# Antibody Fv design against a bacterial CSD domain-containing protein

Target sequence: MKTGTVKHWNRQRGFGFIRTDQGEEFFAHATCLMLARDFLDVGEAVIFETEPSERGGERAINVELAG

Starting Fv, with each chain numbered sequentially: VH: QVQLPESGPRLVKPSETLSLTCSVSGESISLYQATWTWIRQHPGKGLEWIGNIDVDGMTFYSPSLKTRLTISIDTSKNQFYLRLNSATAADTAVYYCARFEDDVTPGTYKEVEEAVWGQGTTVTVSS VL: DIVMTQSPLSLPVTPGEPASISCRSSQSLLDSNGDTNLDWYLQKPGQSPQLLIYLASNRASGVPDRFSGSGSGTYFTLKISRVEAEDVGVYYCMQSLQRLLTFGQGTKVEIK

Modelled complex:
């Protein structure tokens, strides 16, 4: 649904941030990755959806690498 | 203010299971950006990481303890647990629970790290 | 596993003088963010460990500015510009790059 680029990832804590082409930023936790690995690296392109976050705003879910 | 009291038996017999509870107060254990951690310290020795668990139940264990170790979480009780099977005298230590958390500012991605440790509980494995 | 090696293991100090502790890692602690995932802890006598420095050089909240951290790659240094009596205890470096955390052996700082 949305596409973006990974801007920050803390591998040990298992979270990071994704920025869309429109400039929106979303929190992403490792448990929401649809990958064989539980981390992302800065610069990777992704496809994802969003849901309401306990911290307010929205967070990324169902995160996949873009093609 | 977050507090992490550890509780459980202070004396464990050899071959029995060492079981500890960390009760989290002042904050929900359901925070996605935190990891819930067990660390121990043998008498007169340094810190040894045991393992951790996140809110969704994903665990990571020290390779040296992995075959005997279970860490679990109960978000409804705001607690997480340590089970170490087949205890030996080598498991005698002070056991700490800890929360490691990073706050990251959106846009700049500057990290501010926090760490909160329990007061520690001494477990002795002896006949 | 990333092995963390501290030096010295024992450091007798005189109050008012500087102190320095080094830590080496078996592999680089640099991540894709450009951050160096090295933390320093102090365990004062009879207390739980407390965070002093995170990401190699950032002081944790409430930590006096006489403490400073530096380094990158595989070699790191904690400096105390003027040691005070309250600074005694055991100092640990810890890598936080991987899920599996590892600590250095500890450096015991004590008044000589």
């Amino acid at each position: 649904m949305k596409t973006g680029t990974v801007k920050h990832w803390n591998r040990q804590r298992g979270f990071g941030f994704i920025r869309t082409d429109q400039g929106e930023e979303f929190f992403a936790h490792a448990t929401c990755l649809m990958l064989a690995r539980d981390f992302l690296d800065v610069g990777e392109a992704v496809i994802f959806e969003t849901e309401p976050s306990e911290r307010g705003g929205e967070r990324a879910i169902n995160v996949e690498l873009a093609g | 203010q977050v507090q992490l009291p550890e509780s459980g038996p202070r004396l464990v017999k050899p071959s029995e299971t060492l079981s500890l509870t960390c009760s989290v107060s002042g904050e929900s254990i359901s925070l996605y950006q935190a990891t819930w951690t067990w660390i121990r310290q043998h008498p007169g020795k340094g810190l040894e990481w045991i393992g951790n668990i996140d809110v969704d139940g994903m665990t990571f264990y020290s390779p040296s303890l992995k075959t005997r170790l279970t860490i679990s979480i109960d978000t409804s009780k705001n607690q997480f647990y340590l089970r170490l099977n087949s205890a030996t005298a080598a498991d005698t230590a002070v056991y700490y629970c800890a929360r490691f958390e990073d706050d990251v500012t959106p846009g700049t991605y500057k990290e501010v790290e926090e760490a909160v440790w329990g007061q520690g509980t001494t477990v002795t494995v002896s006949s | 596993d990333i092995v963390m090696t501290q030096s010295p293991l024992s450091l007798p100090v005189t109050p008012g003088e500087p102190a320095s502790i080094s830590c080496r890692s078996s592999q680089s602690l640099l991540d894709s963010n450009g951050d160096t995932n090295l933390d320093w802890y102090l365990q004062k006598p009879g207390q739980s460990p407390q965070l002093l420095i995170y990401l190699a050089s950032n002081r944790a909240s409430g930590v006096p500015d006489r403490f400073s951290g530096s380094g990158s790659g595989t070699y790191f240094t904690l400096k105390i510009s003027r040691v005070e009596a309250e600074d005694v205890g055991v100092y640990y470096c810890m890598q936080s790059l991987q899920r599996l955390l590892t600590f250095g052996q500890g450096t015991k700082v004590e008044i000589k």

All structures and binding outcomes here are computed, and none is measured.

## 1. Heavy F100L + heavy D103Q + light L97I

Heavy F100 packs against target R13, heavy D103 has no steady contact, and light L97 grazes target R11 and Q12. The modelled interaction gets weaker. L100 only brushes R13, and heavy Y32 loses target H29, though heavy D54 gains a hydrogen bond there. Reduced packing may be responsible.

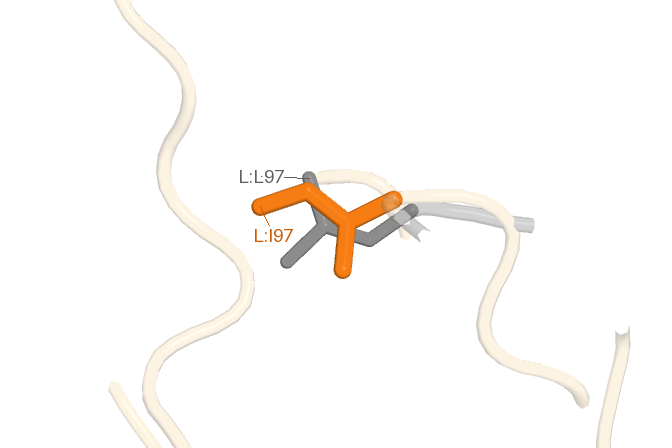
Light L97I, with the old side chain gray and the new one orange; target residues, blue in close-ups, are too distant to appear here. Here and below, any dashes link polar atoms that lie close in one sampled model; a bond that most other predictions lack is treated as absent in the text.

## 2. Heavy F100W + P106K + Y109E

Heavy F100 rests on target R13, and heavy P106 grazes target E25. Heavy Y109 packs against target K7, H8, F17 and E25 and hydrogen-bonds to R19 and E25. This candidate is far less likely to bind, by the model. No reliable pose emerges, but trading the well-connected tyrosine for an acid is a plausible cause.

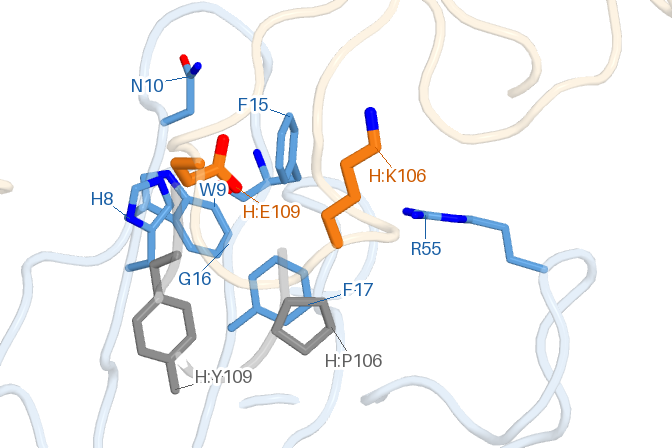
Heavy Y109E and P106K laid onto the parent's pose, with target residues including H8, F15 and F17.

## 3. Heavy F100D + E111D

Heavy F100 contacts target R13, while heavy E111 hydrogen-bonds to target H8 and N10. These changes are expected to reduce affinity. D100 still packs against R13, but the shorter D111 loses both hydrogen bonds, and heavy Y32 leaves target H29. Either loss could contribute.

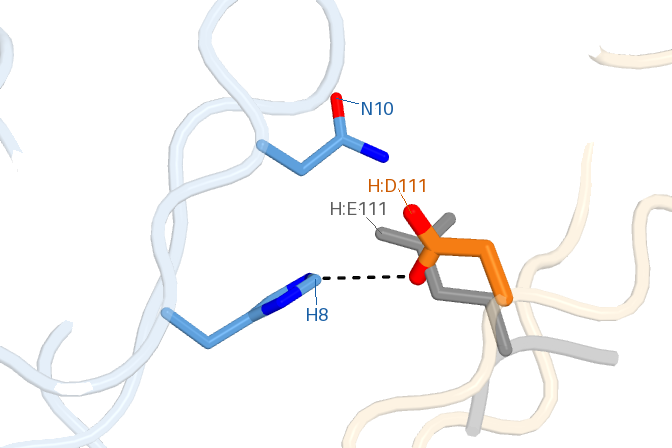
Heavy E111D beside target H8 and N10.

## 4. Heavy S30E + Q33G

Heavy S30 has no stable partner. Heavy Q33 lies against target F15, F27 and R55 and hydrogen-bonds to R55. The modelled interaction becomes much weaker, with no trustworthy pose. Glycine removes the side chain covering two target rings, a possible explanation, though E30 may share the blame.

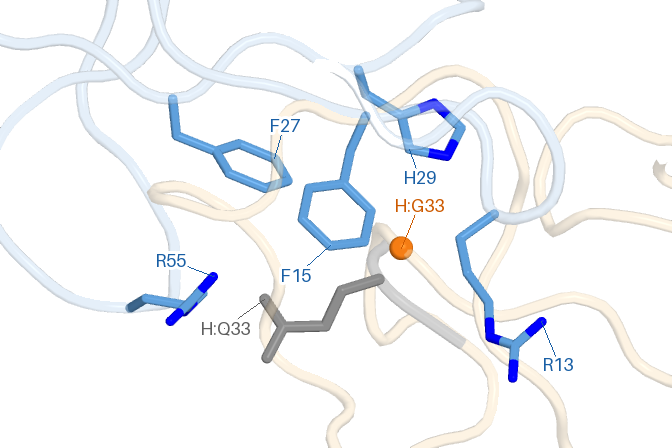
Heavy Q33G laid onto the parent's pose, near target F15, F27 and R55.

## 5. Heavy Y32I + F100R + Y109K

Heavy Y32 packs against target F27, H29 and R59, and its backbone hydrogen-bonds to H29. Heavy F100 meets target R13, and heavy Y109 spans target K7, H8, F17 and E25. By the model, binding is less likely. Neither I32 nor K109 holds a contact, and R100 puts a positive charge beside R13. Lost packing and repulsion probably both count.

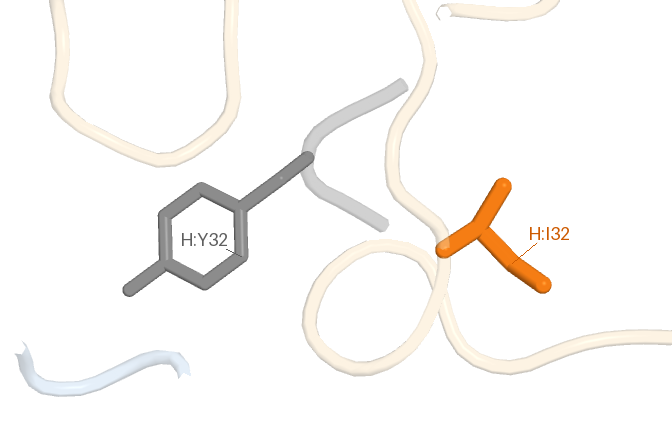
Heavy Y32I, with the old binder laid onto the new pose and no target residue close enough to draw.

## 6. Heavy S30N + Y32E

In CDR-H1, heavy S30 has no steady contact, and heavy Y32 leans on target F27, H29 and R59. The pair is expected to enhance affinity greatly, and this candidate becomes the parent sequence.

E32 forms salt bridges with target R55 and R59, hydrogen-bonds to S53 and packs against F27. N30 also hydrogen-bonds to R55. Nearby, heavy D56 trades target T31 for H29 and a salt bridge with R59. Matching the two arginines with negative charge likely helps, although neither change is tested alone.

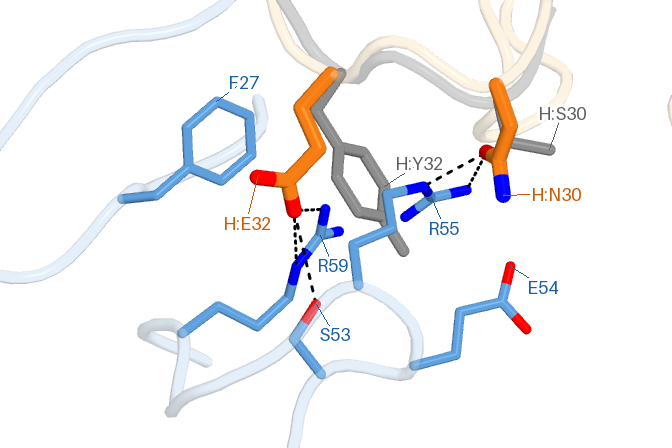
Heavy Y32E and S30N near target F27, S53, R55 and R59, with the old binder laid onto the new pose.

## 7. Heavy F100L + heavy P106A + light L101E

Heavy F100 and P106 now only skim target R13 and E25, respectively, while light L101 packs against target Q12. The modelled interaction weakens sharply. Light E101 adds a hydrogen bond to Q12, but the pose shifts, breaking the hydrogen bond and salt bridge from heavy N30 and E32 to target R55. Those losses probably outweigh the gain.

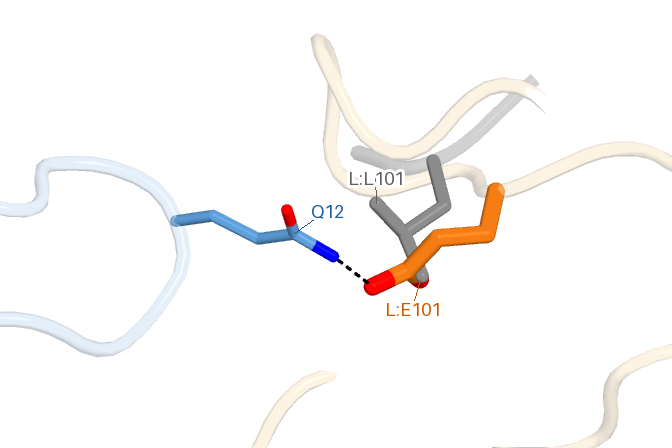
Light L101E beside target Q12.

## 8. Heavy G107N + E113D

The backbone of heavy G107 hydrogen-bonds to target E25, and heavy E113 grazes target R13. Expected affinity is about the same, so the parent sequence stays. N107 only brushes target R19 and E25, and D113 has no steady contact, suggesting that the original contacts contribute little.

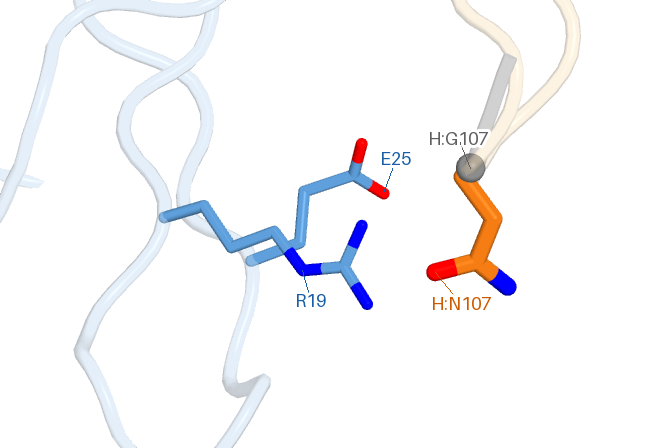
Heavy G107N near target R19 and E25.

## 9. Heavy Y109T + E111D

Heavy Y109 covers target K7, H8, F17 and E25, with a hydrogen bond to E25, and heavy E111 packs against H8. The model makes this candidate less likely to bind. D111 hydrogen-bonds to H8, but T109 merely grazes K7. Threonine seems too small to replace the ring.

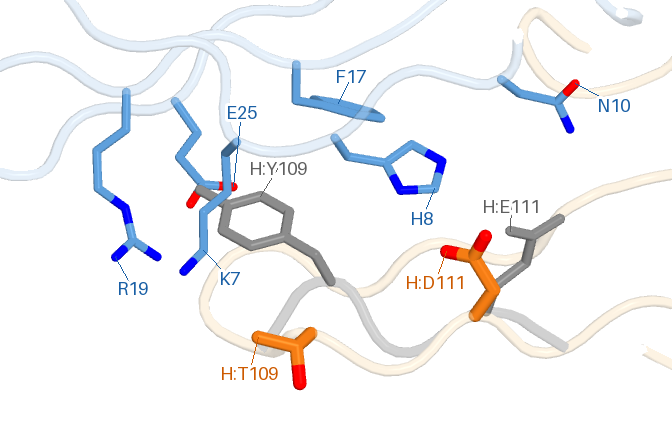
Heavy Y109T and E111D with target K7, H8, N10, F17, R19 and E25.

## 10. Heavy N30E + E101Q + G107E

Heavy N30 hydrogen-bonds to target R55, heavy E101 skims target R13, and heavy G107 bonds to target E25 through its backbone. A large drop in affinity is expected. E30 loses R55 and sits near target E54, Q101 still skims R13, and E107 makes no steady contact. Repulsion from E54 may contribute, which would also fit candidate 4.

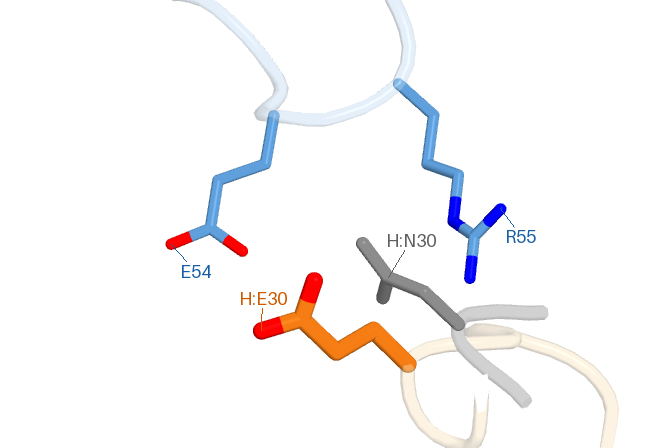
Heavy N30E near target E54 and R55.

## 11. Heavy D56F + E101A + E111T

Heavy D56, in CDR-H2, packs against target H29 and forms a salt bridge with R59. Heavy E101 grazes target R13, and heavy E111 rests on target H8. The modelled interaction gets stronger, making this the new parent sequence.

F56 gives up the salt bridge but packs against both target F27 and H29, while A101 and T111 touch the target only lightly. Aromatic packing is an appealing explanation, though removing three acids together leaves the credit unassigned.

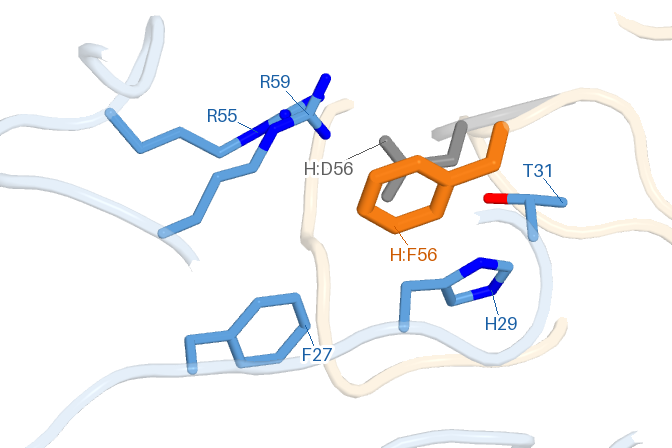
Heavy D56F with target F27, H29, T31, R55 and R59.

## 12. Heavy F60H + D103I + T111I

Heavy F60 and T111 lightly touch target D38 and H8, respectively, and heavy D103 has no steady partner. Binding becomes less likely, by the model. I111 packs against H8, H60 and I103 hold no contact, and light R99 stops packing against target Q12. These small differences do not clearly explain the result.

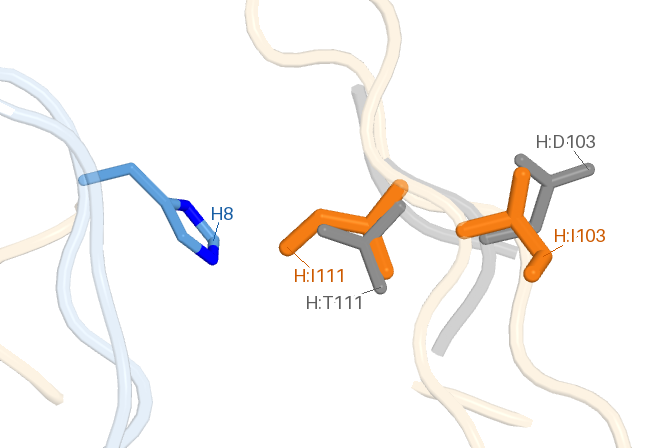
Heavy T111I and D103I, with target H8.

## 13. Heavy G107Y + light L97E

Heavy G107 now just grazes target R19 and E25, as light L97 does target R11 and Q12. The modelled interaction is essentially unchanged, and neither change is kept. Y107 packs against and hydrogen-bonds to R19 and E25 and bonds to the target G23 backbone, while light E97 stays peripheral. Extra contacts at this edge apparently add little.

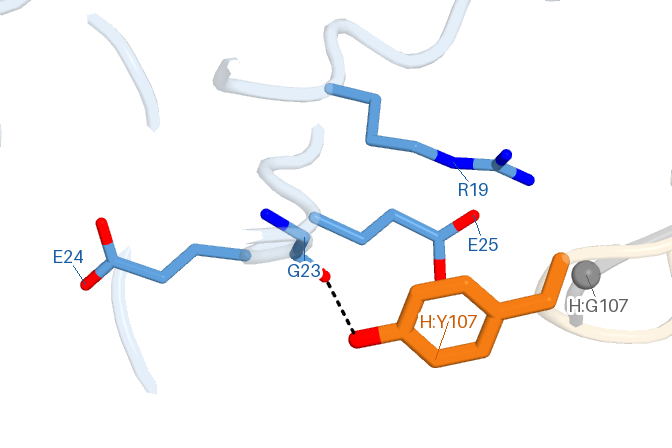
Heavy G107Y with target R19, G23, E24 and E25.

## 14. Heavy T111Y + light N33S

Heavy T111 skims target H8. Light N33 packs against H8 and hydrogen-bonds to both H8 and the target W9 backbone. These changes are expected to reduce affinity substantially. Light S33 keeps only the W9 bond, and heavy Y111 packs against H8. Losing asparagine's hold on H8 may be costly, as may the added bulk at heavy 111.

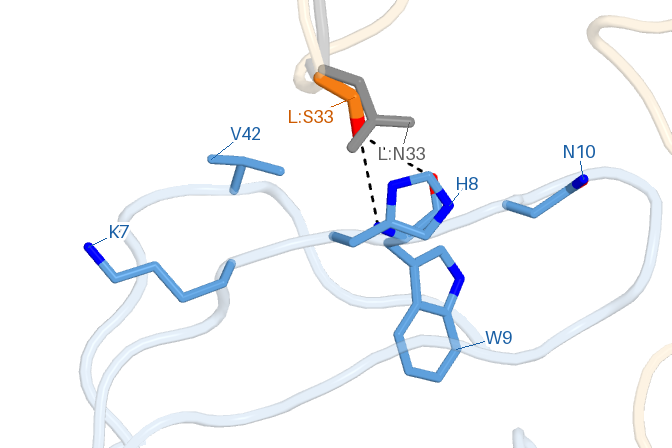
Light N33S near target H8, W9 and V42.

## 15. Heavy F56Q + G107Y + Y109D

Heavy F56 sits on target F27 and H29, heavy G107 brushes target R19 and E25, and heavy Y109 covers target K7, H8, F17 and E25. The candidate is much less likely to bind, by the model. Q56 keeps only H29, D109 has no steady contact, and Y107 packs against H8 and E25. Since G107Y appears tolerated in candidate 13, the two lost rings are the likelier cause.

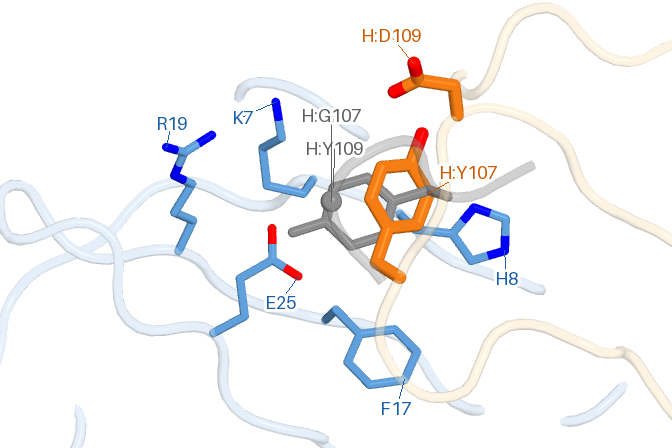
Heavy Y109D and G107Y with target K7, H8, F17, R19 and E25.

## 16. Heavy Y109W + light S32W + light S96L

Heavy Y109 packs across target K7, H8, F17 and E25 and hydrogen-bonds to E25. Light S32 packs against target D41 and V42 and bonds to the V42 backbone, while light S96 grazes target Q12. The modelled interaction gets far weaker.

Heavy W109 keeps the packing but loses the hydrogen bond, and light L96 stays marginal. Light W32 contacts target R11 instead of D41 and V42, and light N33 loses its bond to target H8. Tryptophan may be too bulky for light 32.

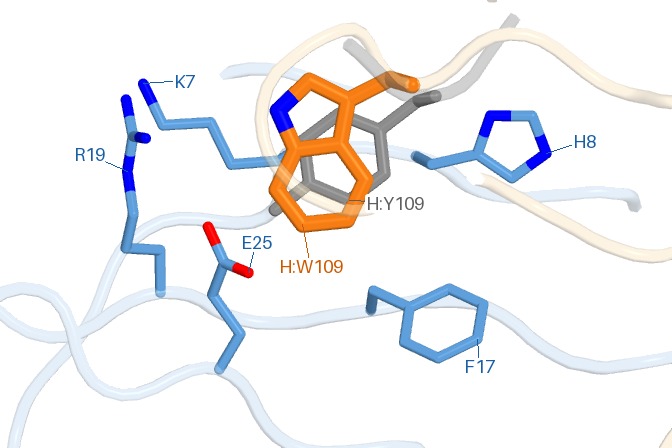
Heavy Y109W with target K7, H8, F17, R19 and E25.

## What the predictions favor

Candidate 11 is the best design, carrying heavy S30N + Y32E + D56F + E101A + E111T. It has a confidently predicted interface and is far more likely to bind than the starting Fv, by the model.

Final Fv: VH: QVQLPESGPRLVKPSETLSLTCSVSGESINLEQATWTWIRQHPGKGLEWIGNIDVFGMTFYSPSLKTRLTISIDTSKNQFYLRLNSATAADTAVYYCARFADDVTPGTYKTVEEAVWGQGTTVTVSS VL: DIVMTQSPLSLPVTPGEPASISCRSSQSLLDSNGDTNLDWYLQKPGQSPQLLIYLASNRASGVPDRFSGSGSGTYFTLKISRVEAEDVGVYYCMQSLQRLLTFGQGTKVEIK

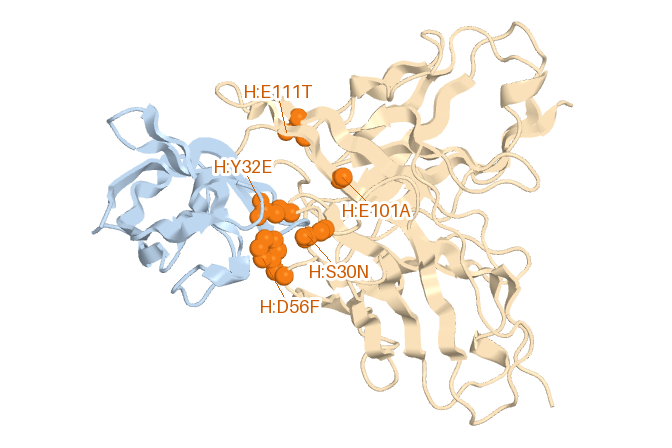
The final complex, with the target pale blue, the binder pale orange and side chains that differ from the start as orange spheres.

The predictions favor an acid at heavy 32 facing target R55, with a neutral hydrogen-bonding residue at heavy 30. Target F27 and H29 suit an aromatic ring at heavy 56. Heavy Q33 and V104 cover target F15, and heavy D102 pairs with target R13. Tyrosine is preferred at heavy 109, where it packs over target H8 and F17 and bonds to E25.

On the light chain, small polar S32 and N33 engage target V42, H8 and W9, while R99 and L101 hold target Q12 and R99 pairs with target D38.

Because changes always come in groups, the cautions are inferences. The model disfavors an acid at heavy 30, glycine at heavy 33, bulk at heavy 111 or light 32, and shortening light N33. Every candidate that replaces heavy F100, P106 or Y109 is predicted to bind less well.